The target is the 50S ribosomal protein L7ae-like protein from Bacillota.

Target sequence: MIGDAERSKLQVGYKQAVRALNENKASKVFVAEDCDDHIKDGVSKIAMQSNTPVFFISTMKELGNMCKIEVGASCAVVLK

Starting antibody Fv, numbered sequentially along each chain: VH: QVQLQESGPGLVKPSETLSLTCTVSGFSMKVYYLHWVRQAPGKGLEWLGVINSEGLARYNTPFTSRLTISVDTSKNQFSLKLSSVTAADTAVYYCARSRHAPFDHWGQGTLVTVSS VL: EIVLTQSPDFQSVTPKEKVTITCRASQSLWSFVHWYQQKPDQSPKLLIKHASKLQSGIPSRFSGSGSGTDFTLTINSLEAEDAATYYCQQTPTLPVTFGQGTKLEIK

In silico complex, binder last:
Amino acid sequence: MIGDAERSKLQVGYKQAVRALNENKASKVFVAEDCDDHIKDGVSKIAMQSNTPVFFISTMKELGNMCKIEVGASCAVVLK
Amino acid sequence: QVQLQESGPGLVKPSETLSLTCTVSGFSMKVYYLHWVRQAPGKGLEWLGVINSEGLARYNTPFTSRLTISVDTSKNQFSLKLSSVTAADTAVYYCARSRHAPFDHWGQGTLVTVSS
Amino acid sequence: EIVLTQSPDFQSVTPKEKVTITCRASQSLWSFVHWYQQKPDQSPKLLIKHASKLQSGIPSRFSGSGSGTDFTLTINSLEAEDAATYYCQQTPTLPVTFGQGTKLEIK
């Protein structure tokens, strides 16, 4: 789901996603649907301010697998 | 019970402003995005814009000069104003909500006819 | 802007047959396509979210598949009440866009 070019620009984590969004450096953001609602709603609000698309992934385990890490992830961001 | 209900005049004269209100109930506006979509008779769905409960709005490109979306959380309402209307703006207007991308609830729609 | 092209525009179908409607995107959407049903004089109703997830309350004869640019809505055994216009939609990229619609009629 994440292509080779995007993978070199991938950062994992809520803090990474929020920072990239606030700095207008994010091209897209991924959020796990089974993480806390305030994370999902917080990322969505910030992404709307920068017109950055937010992609909801079913689970933290699936998002972690997409990011090729051995743990679940709540958020990930692809930089511009 | 999640409900969205459009209201406003069904007939608007050319060059005037079309004004609609969507009243919501059964959910918190603070965690949903609120959309306007229209459908000209016999045509497809056209997204107009979105607003959040803090008043941050985004508009579809053809409408950026004519469209204003606003929100009043104390009344559980959000509104649409479309200025300088023509016959091409005749449509059924829907309000809808989203949280995680899909529009899971829609209002029943209201027909607005632009005619002399 | 992401363009969604549905096929066919119109289909006349016999009850109990399998119906397939396609949606092709101008850019890769992964699985971020949703399907709506709109019956005459009614508002759209969400059927399928995220390409393949059935919305609560929707009959199991409806299913969705696809990823990337090509998406499919399937009705496995058509019922008379399924006569409607069907739309695909992409979100969350702005502007939100819909396919042009596929009208199903019962023979």

Every structure and outcome here is a computed prediction rather than a measurement.

## Design 1: heavy-chain H100D

What's the call on heavy-chain H100D: keep, cut or indifferent?

Prediction: Cut; modelled binding is far worse. In the starting design, this CDR-H3 histidine rests against target K40 and F56. With aspartate, the antibody has no reliable placement, so its new contacts are unknown. A short, charged side chain is probably a poor substitute for a ring beside phenylalanine, even with a lysine nearby.

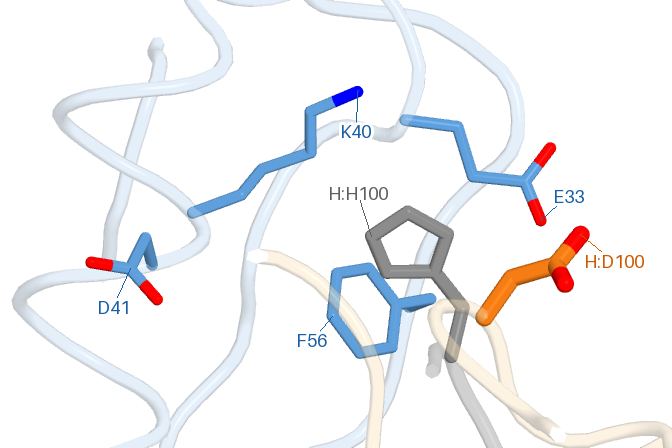
Heavy-chain H100D, with the old side chain in gray, the new one in orange and target E33, K40, D41 and F56 in blue. Throughout, dashed lines are the polar contacts of just the one model drawn; the discussion ignores those that don't recur across predictions.

## Design 2: light-chain P92L

What does light-chain P92L mean for binding?

Prediction: Decline, and the computed drop is large. This CDR-L3 proline sits against target P53, V54 and F55, where a loop runs into a strand. The leucine version yields no trustworthy complex. Leucine is also nonpolar, so proline's compact shape or its restraint on the backbone may be what matters.

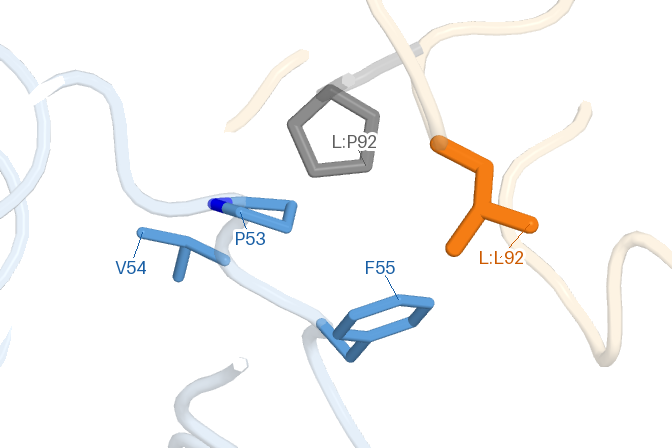
Light-chain P92L beside target P53, V54 and F55.

## Design 3: light-chain P92M

What verdict does light-chain P92M get?

Prediction: Unfavourable; expected binding falls sharply. Methionine is unbranched and more adaptable than leucine, yet no convincing arrangement replaces proline's fit against target P53, V54 and F55. A flexible side chain apparently cannot make up for losing the ring.

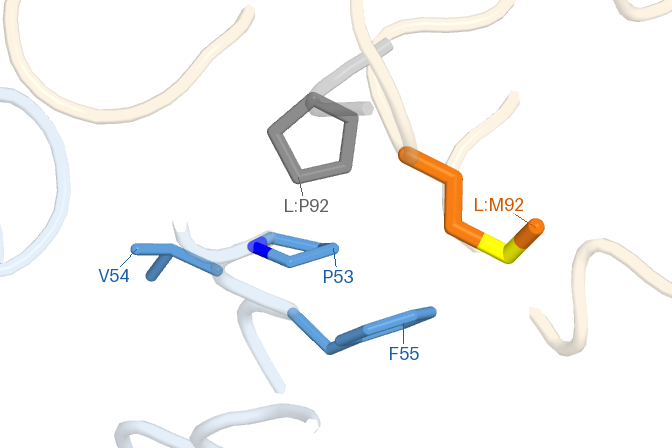
Light-chain P92M beside target P53, V54 and F55.

## Design 4: light-chain P92Y

Is the light-chain P92Y version a better binder than the best design so far?

Prediction: No, it is modelled as a much poorer one. Tyrosine could in principle stack on target P53 or F55, both of which the proline touches, but how this variant would sit is uncertain. Its ring may be too large, and it cannot constrain the backbone as proline does.

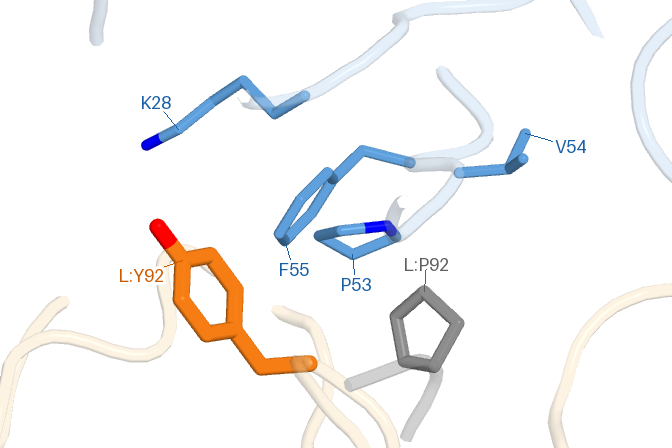
Light-chain P92Y laid onto the earlier design's pose, with target K28, P53, V54 and F55.

## Design 5: heavy-chain L56Y and A57I

What do heavy-chain L56Y and A57I together do to binding?

Prediction: They severely impair computed binding. In CDR-H2, the leucine leans on target Q49 and the alanine just grazes target M48. With both enlarged, no dependable complex emerges. Crowding is plausible, though this design cannot tell us which swap is responsible.

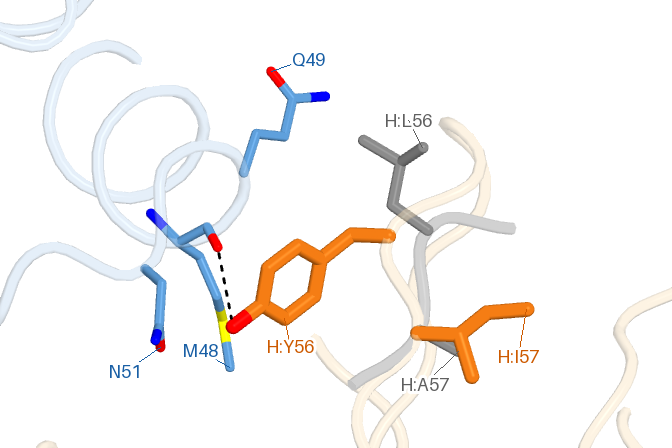
Heavy-chain L56Y and A57I near target M48, Q49 and N51.

## Design 6: light-chain W30R

Could light-chain W30R weaken the interaction?

Prediction: Yes, it is expected to. The CDR-L1 tryptophan lies against target M1 and F30 and hydrogen bonds to the M1 backbone. Arginine still touches target M1 but loses the other two interactions. A flexible, charged side chain probably covers this nonpolar patch less well than an aromatic ring.

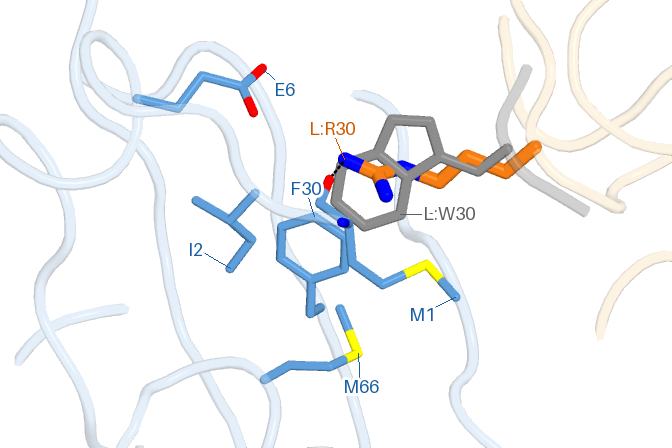
Light-chain W30R with target M1, I2, E6, F30 and M66.

## Design 7: heavy-chain K30W

Keep, cut or indifferent: where does heavy-chain K30W land?

Prediction: Indifferent; modelled binding is about the same. Neither lysine nor tryptophan makes a lasting target contact from this CDR-H1 position, which likely explains why so large a chemical change matters so little. Elsewhere, light-chain W30 loses touch with target F30. The starting antibody remains the best design so far.

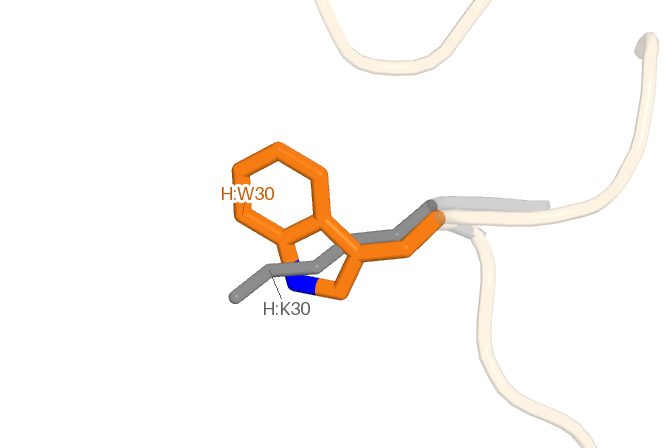
Heavy-chain K30W, with no target residue close enough to draw.

## Design 8: heavy-chain L56W

Which word describes the effect of heavy-chain L56W?

Prediction: Decline, with far weaker binding expected. Leucine fits against target Q49, whereas tryptophan leaves the antibody without a credible position. Heavy-chain A57 is unchanged this time, so one bulky aromatic at position 56 is enough to do the damage, perhaps because there is little room beside the target helix.

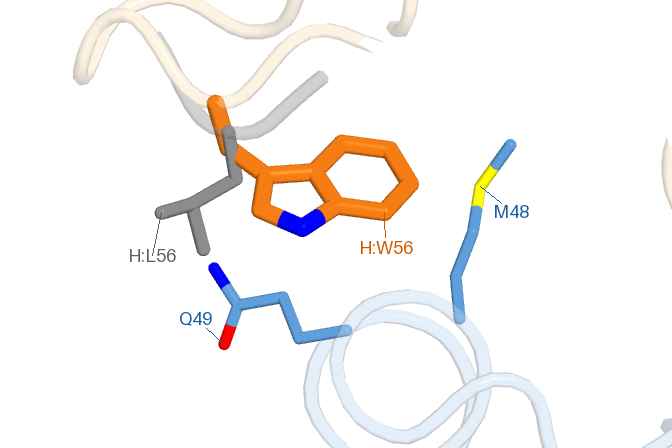
Heavy-chain L56W beside target M48 and Q49.

## Design 9: heavy-chain A57W and R99N

What is the verdict on heavy-chain A57W with R99N?

Prediction: Unfavourable; computed binding goes down. The CDR-H3 arginine forms salt bridges with target D37 and D41, which neutral asparagine cannot reproduce. Tryptophan adds bulk where alanine only brushes target M48. Either swap could hurt, and the new complex is too uncertain to show how.

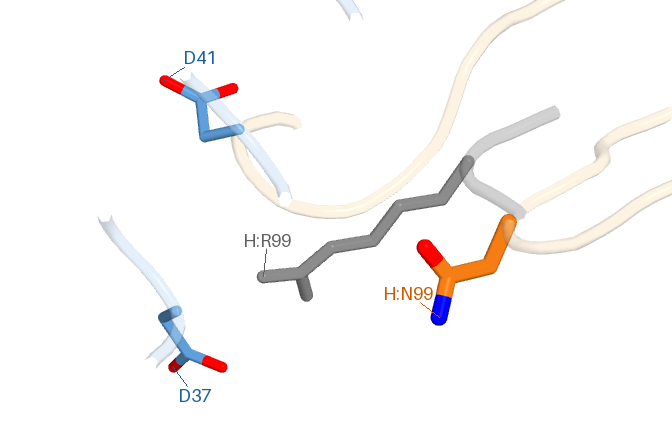
Heavy-chain R99N with target D37 and D41.

## Design 10: heavy-chain E54Y

Does heavy-chain E54Y beat the best design so far?

Prediction: No, their modelled binding is on par. This CDR-H2 position trades a salt bridge with target K45 for contact with target Q49. Light-chain F32 also reaches target I57, while heavy-chain V31 and H100 lose their packing against target D41 and K40, respectively. The gains and losses seem to cancel, and the swap is left behind.

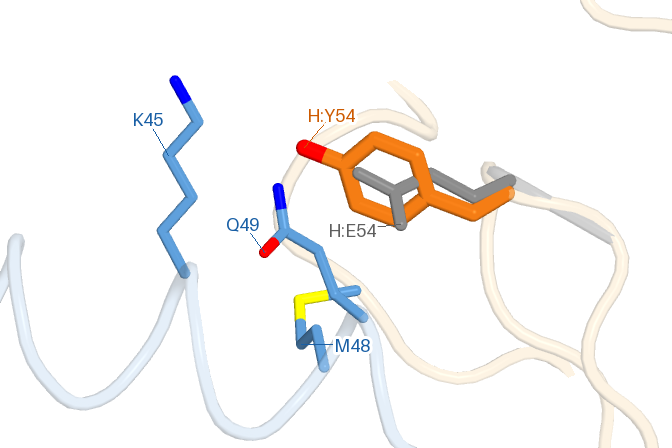
Heavy-chain E54Y, with the old binder laid onto the new pose beside target K45, M48 and Q49.

## Design 11: light-chain W30Y

How does light-chain W30Y affect binding?

Prediction: It greatly enhances computed binding. Tyrosine gives up tryptophan's hydrogen bond to the target M1 backbone but keeps the packing against target M1 and F30. It adds contact with target K28 and F55, plus hydrogen bonds to target E6 and K28. Nearby, light-chain F32 picks up target I57.

This patch mixes nonpolar and charged groups, and tyrosine appears to suit both. It has the aromatic face that arginine lacks, along with a hydroxyl that can donate and accept hydrogen bonds. This becomes the best design so far.

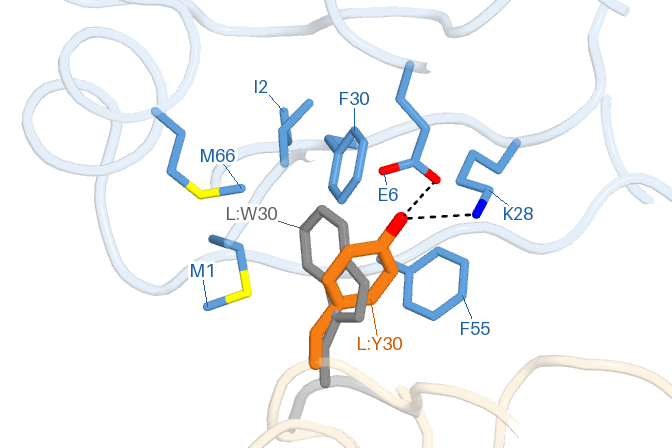
Light-chain W30Y among target M1, I2, E6, K28, F30, F55 and M66.

## Design 12: heavy-chain V31G and H100Y

Could adding heavy-chain V31G and H100Y weaken the interaction?

Prediction: Unlikely; the pair is expected to strengthen it. In CDR-H1, glycine retains only a trace of valine's contact with target D41. The CDR-H3 histidine, which at this stage touches target E33, K40 and F56, has a hydrogen bond to E33. Tyrosine stays against target E33 and F56 and hydrogen bonds to K40 instead.

Elsewhere, light-chain Y30 gains packing against target E6, heavy-chain Y33 loses its hold on target S44, and heavy-chain R99 comes close to the like charge of target K40. The longer reach of the new tyrosine may outweigh those costs, but neither swap is tested alone. Both are carried forward.

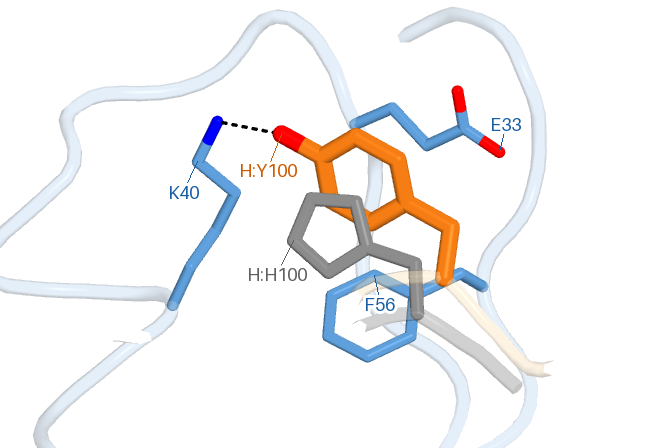
Heavy-chain H100Y with target E33, K40 and F56.

## Design 13: heavy-chain Y100W and light-chain L94N

What's the call on heavy-chain Y100W plus light-chain L94N: keep, cut or indifferent?

Prediction: Indifferent; expected binding is roughly flat. Tryptophan lies against target E33, K40 and F56 but lacks tyrosine's hydrogen bond to K40. In CDR-L3, asparagine hydrogen bonds to target N51, which leucine hardly reaches.

Heavy-chain Y33 regains its bond to the target S44 backbone, and heavy-chain R58 meets target N51. Heavy-chain R99 moves away from target K40 but loses its salt bridge with target D37. It looks like an even trade, and neither swap is kept.

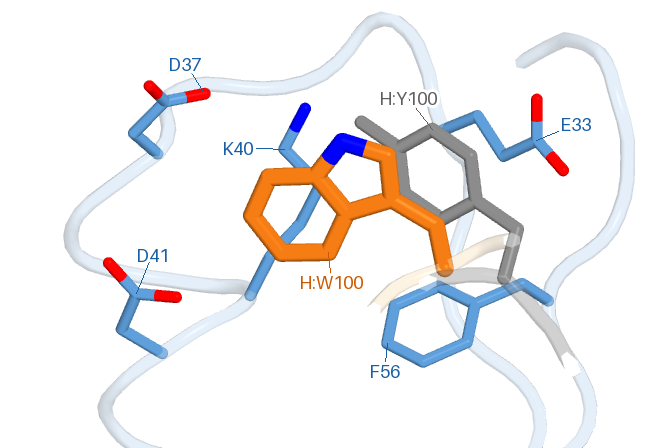
Heavy-chain Y100W with target E33, D37, K40, D41 and F56.

## Design 14: light-chain P92Y in a new background

What comes of making light-chain P92Y in the best design so far?

Prediction: Decline, and a steep one in modelled binding. Proline still nestles against target P53, V54 and F55, and tyrosine again leaves the complex unresolved. The swaps adopted since design 4 do not seem to make this position more forgiving.

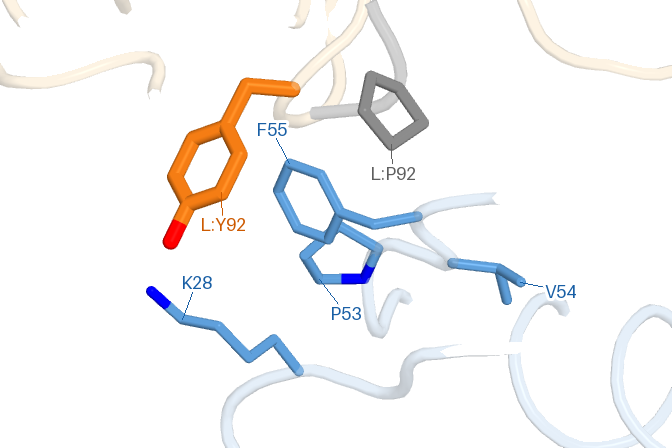
Light-chain P92Y overlaid on the earlier design's pose, near target K28, P53, V54 and F55.

## Design 15: light-chain F32N

What verdict would you give light-chain F32N?

Prediction: Favourable; computed binding goes up. This CDR-L1 phenylalanine lies along target F55, F56 and I57. Asparagine keeps the first two contacts and adds a hydrogen bond to the target F56 backbone. An exposed strand backbone offers polar partners that an amide can use and a phenyl ring cannot, which may explain the gain.

The heavy chain adjusts too. Its Y33 touches target S44 and bonds to the target K45 backbone, while its Y100 bonds to target D41. Heavy-chain E54 loses packing against target K45, and heavy-chain R99 sheds both its salt bridge with target D37 and its close approach to target K40. The swap is carried forward.

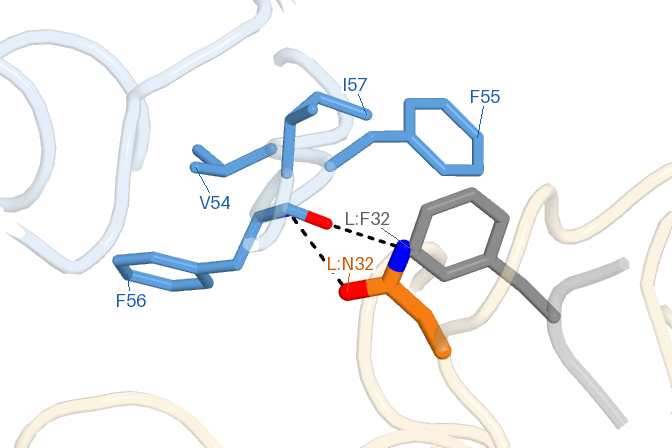
Light-chain F32N alongside target V54, F55, F56 and I57.

## Design 16: heavy-chain Y100H and light-chain Q55H

Do heavy-chain Y100H and light-chain Q55H make a better binder than the best design so far?

Prediction: No, the two designs are expected to bind about equally. Histidine preserves tyrosine's packing against target D37, K40 and F56 and its hydrogen bond to target D41, though not the packing there. Light-chain position 55, in CDR-L2, has no consistent target contact before or after.

Heavy-chain R99 recovers its salt bridge with target D37 and light-chain Y30 reaches target I57, while light-chain K53 loses its hydrogen bond to target S58. Histidine seems able to do most of tyrosine's job here. Neither swap is adopted.

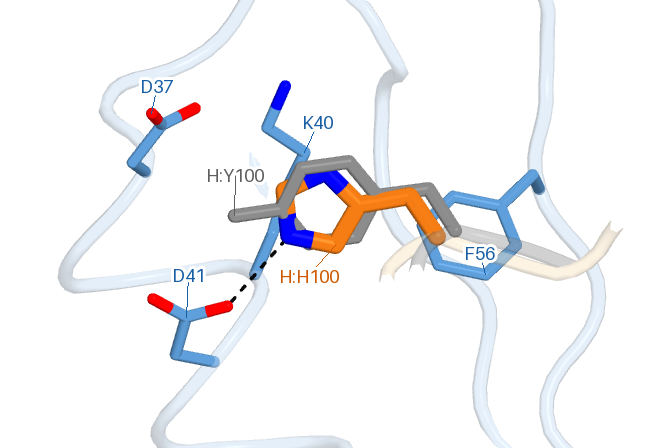
Heavy-chain Y100H with target D37, K40, D41 and F56.

## What the predictions favour

The best design overall is design 15, which carries heavy-chain V31G and H100Y with light-chain W30Y and F32N. It is predicted to bind far better than the starting antibody, and its interface is modelled with confidence.

Its sequence: VH: QVQLQESGPGLVKPSETLSLTCTVSGFSMKGYYLHWVRQAPGKGLEWLGVINSEGLARYNTPFTSRLTISVDTSKNQFSLKLSSVTAADTAVYYCARSRYAPFDHWGQGTLVTVSS VL: EIVLTQSPDFQSVTPKEKVTITCRASQSLYSNVHWYQQKPDQSPKLLIKHASKLQSGIPSRFSGSGSGTDFTLTINSLEAEDAATYYCQQTPTLPVTFGQGTKLEIK

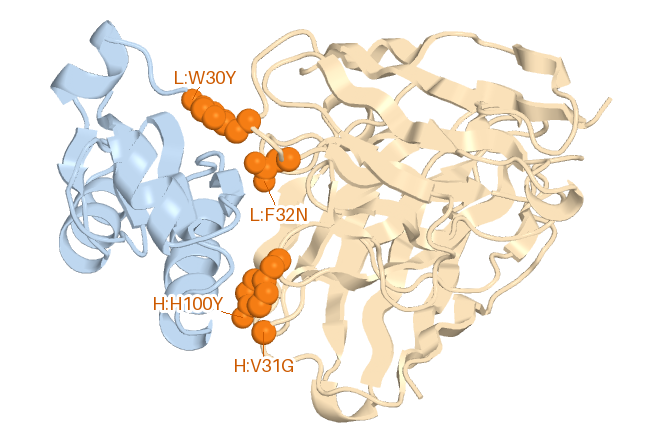
The whole final complex, with the target in pale blue, the binder in pale orange and the side chains that differ from the start as orange spheres.

Along the target's strands, the predictions favour close packing combined with hydrogen bonds. Tyrosine is the preferred residue tried at light-chain position 30, where it ends up against target F30, F55 and M66 and bonded to target K28. Light-chain position 32 favours a small amide that reaches the target F56 backbone. Light-chain P92 rests on target F55 and shares a backbone hydrogen bond with target V54. Light-chain H50 adds packing against target E33 and F56, and light-chain K53 offers a positive charge to target E33 and a hydrogen bond to target S58.

Along the target's helix, the favoured design pairs opposite charges: heavy-chain R99 with target D41, and heavy-chain E54 with target K45, although tyrosine does about as well as that glutamate. Heavy-chain Y33, N52, L56 and R58 gather around target M48. Heavy-chain position 100 appears to need a ring against target K40 and F56, with tyrosine, histidine and tryptophan all workable in the combinations tried.

The predictions argue against replacing light-chain P92 with a larger residue, putting a bulky aromatic at heavy-chain position 56, or trading a ring for aspartate at heavy-chain position 100 or arginine at light-chain position 30. They also disfavour enlarging heavy-chain A57 while removing the charge of heavy-chain R99. Overall, they favour side chains that cover this target's nonpolar patches without excess bulk and bring a polar group to the partners beside them.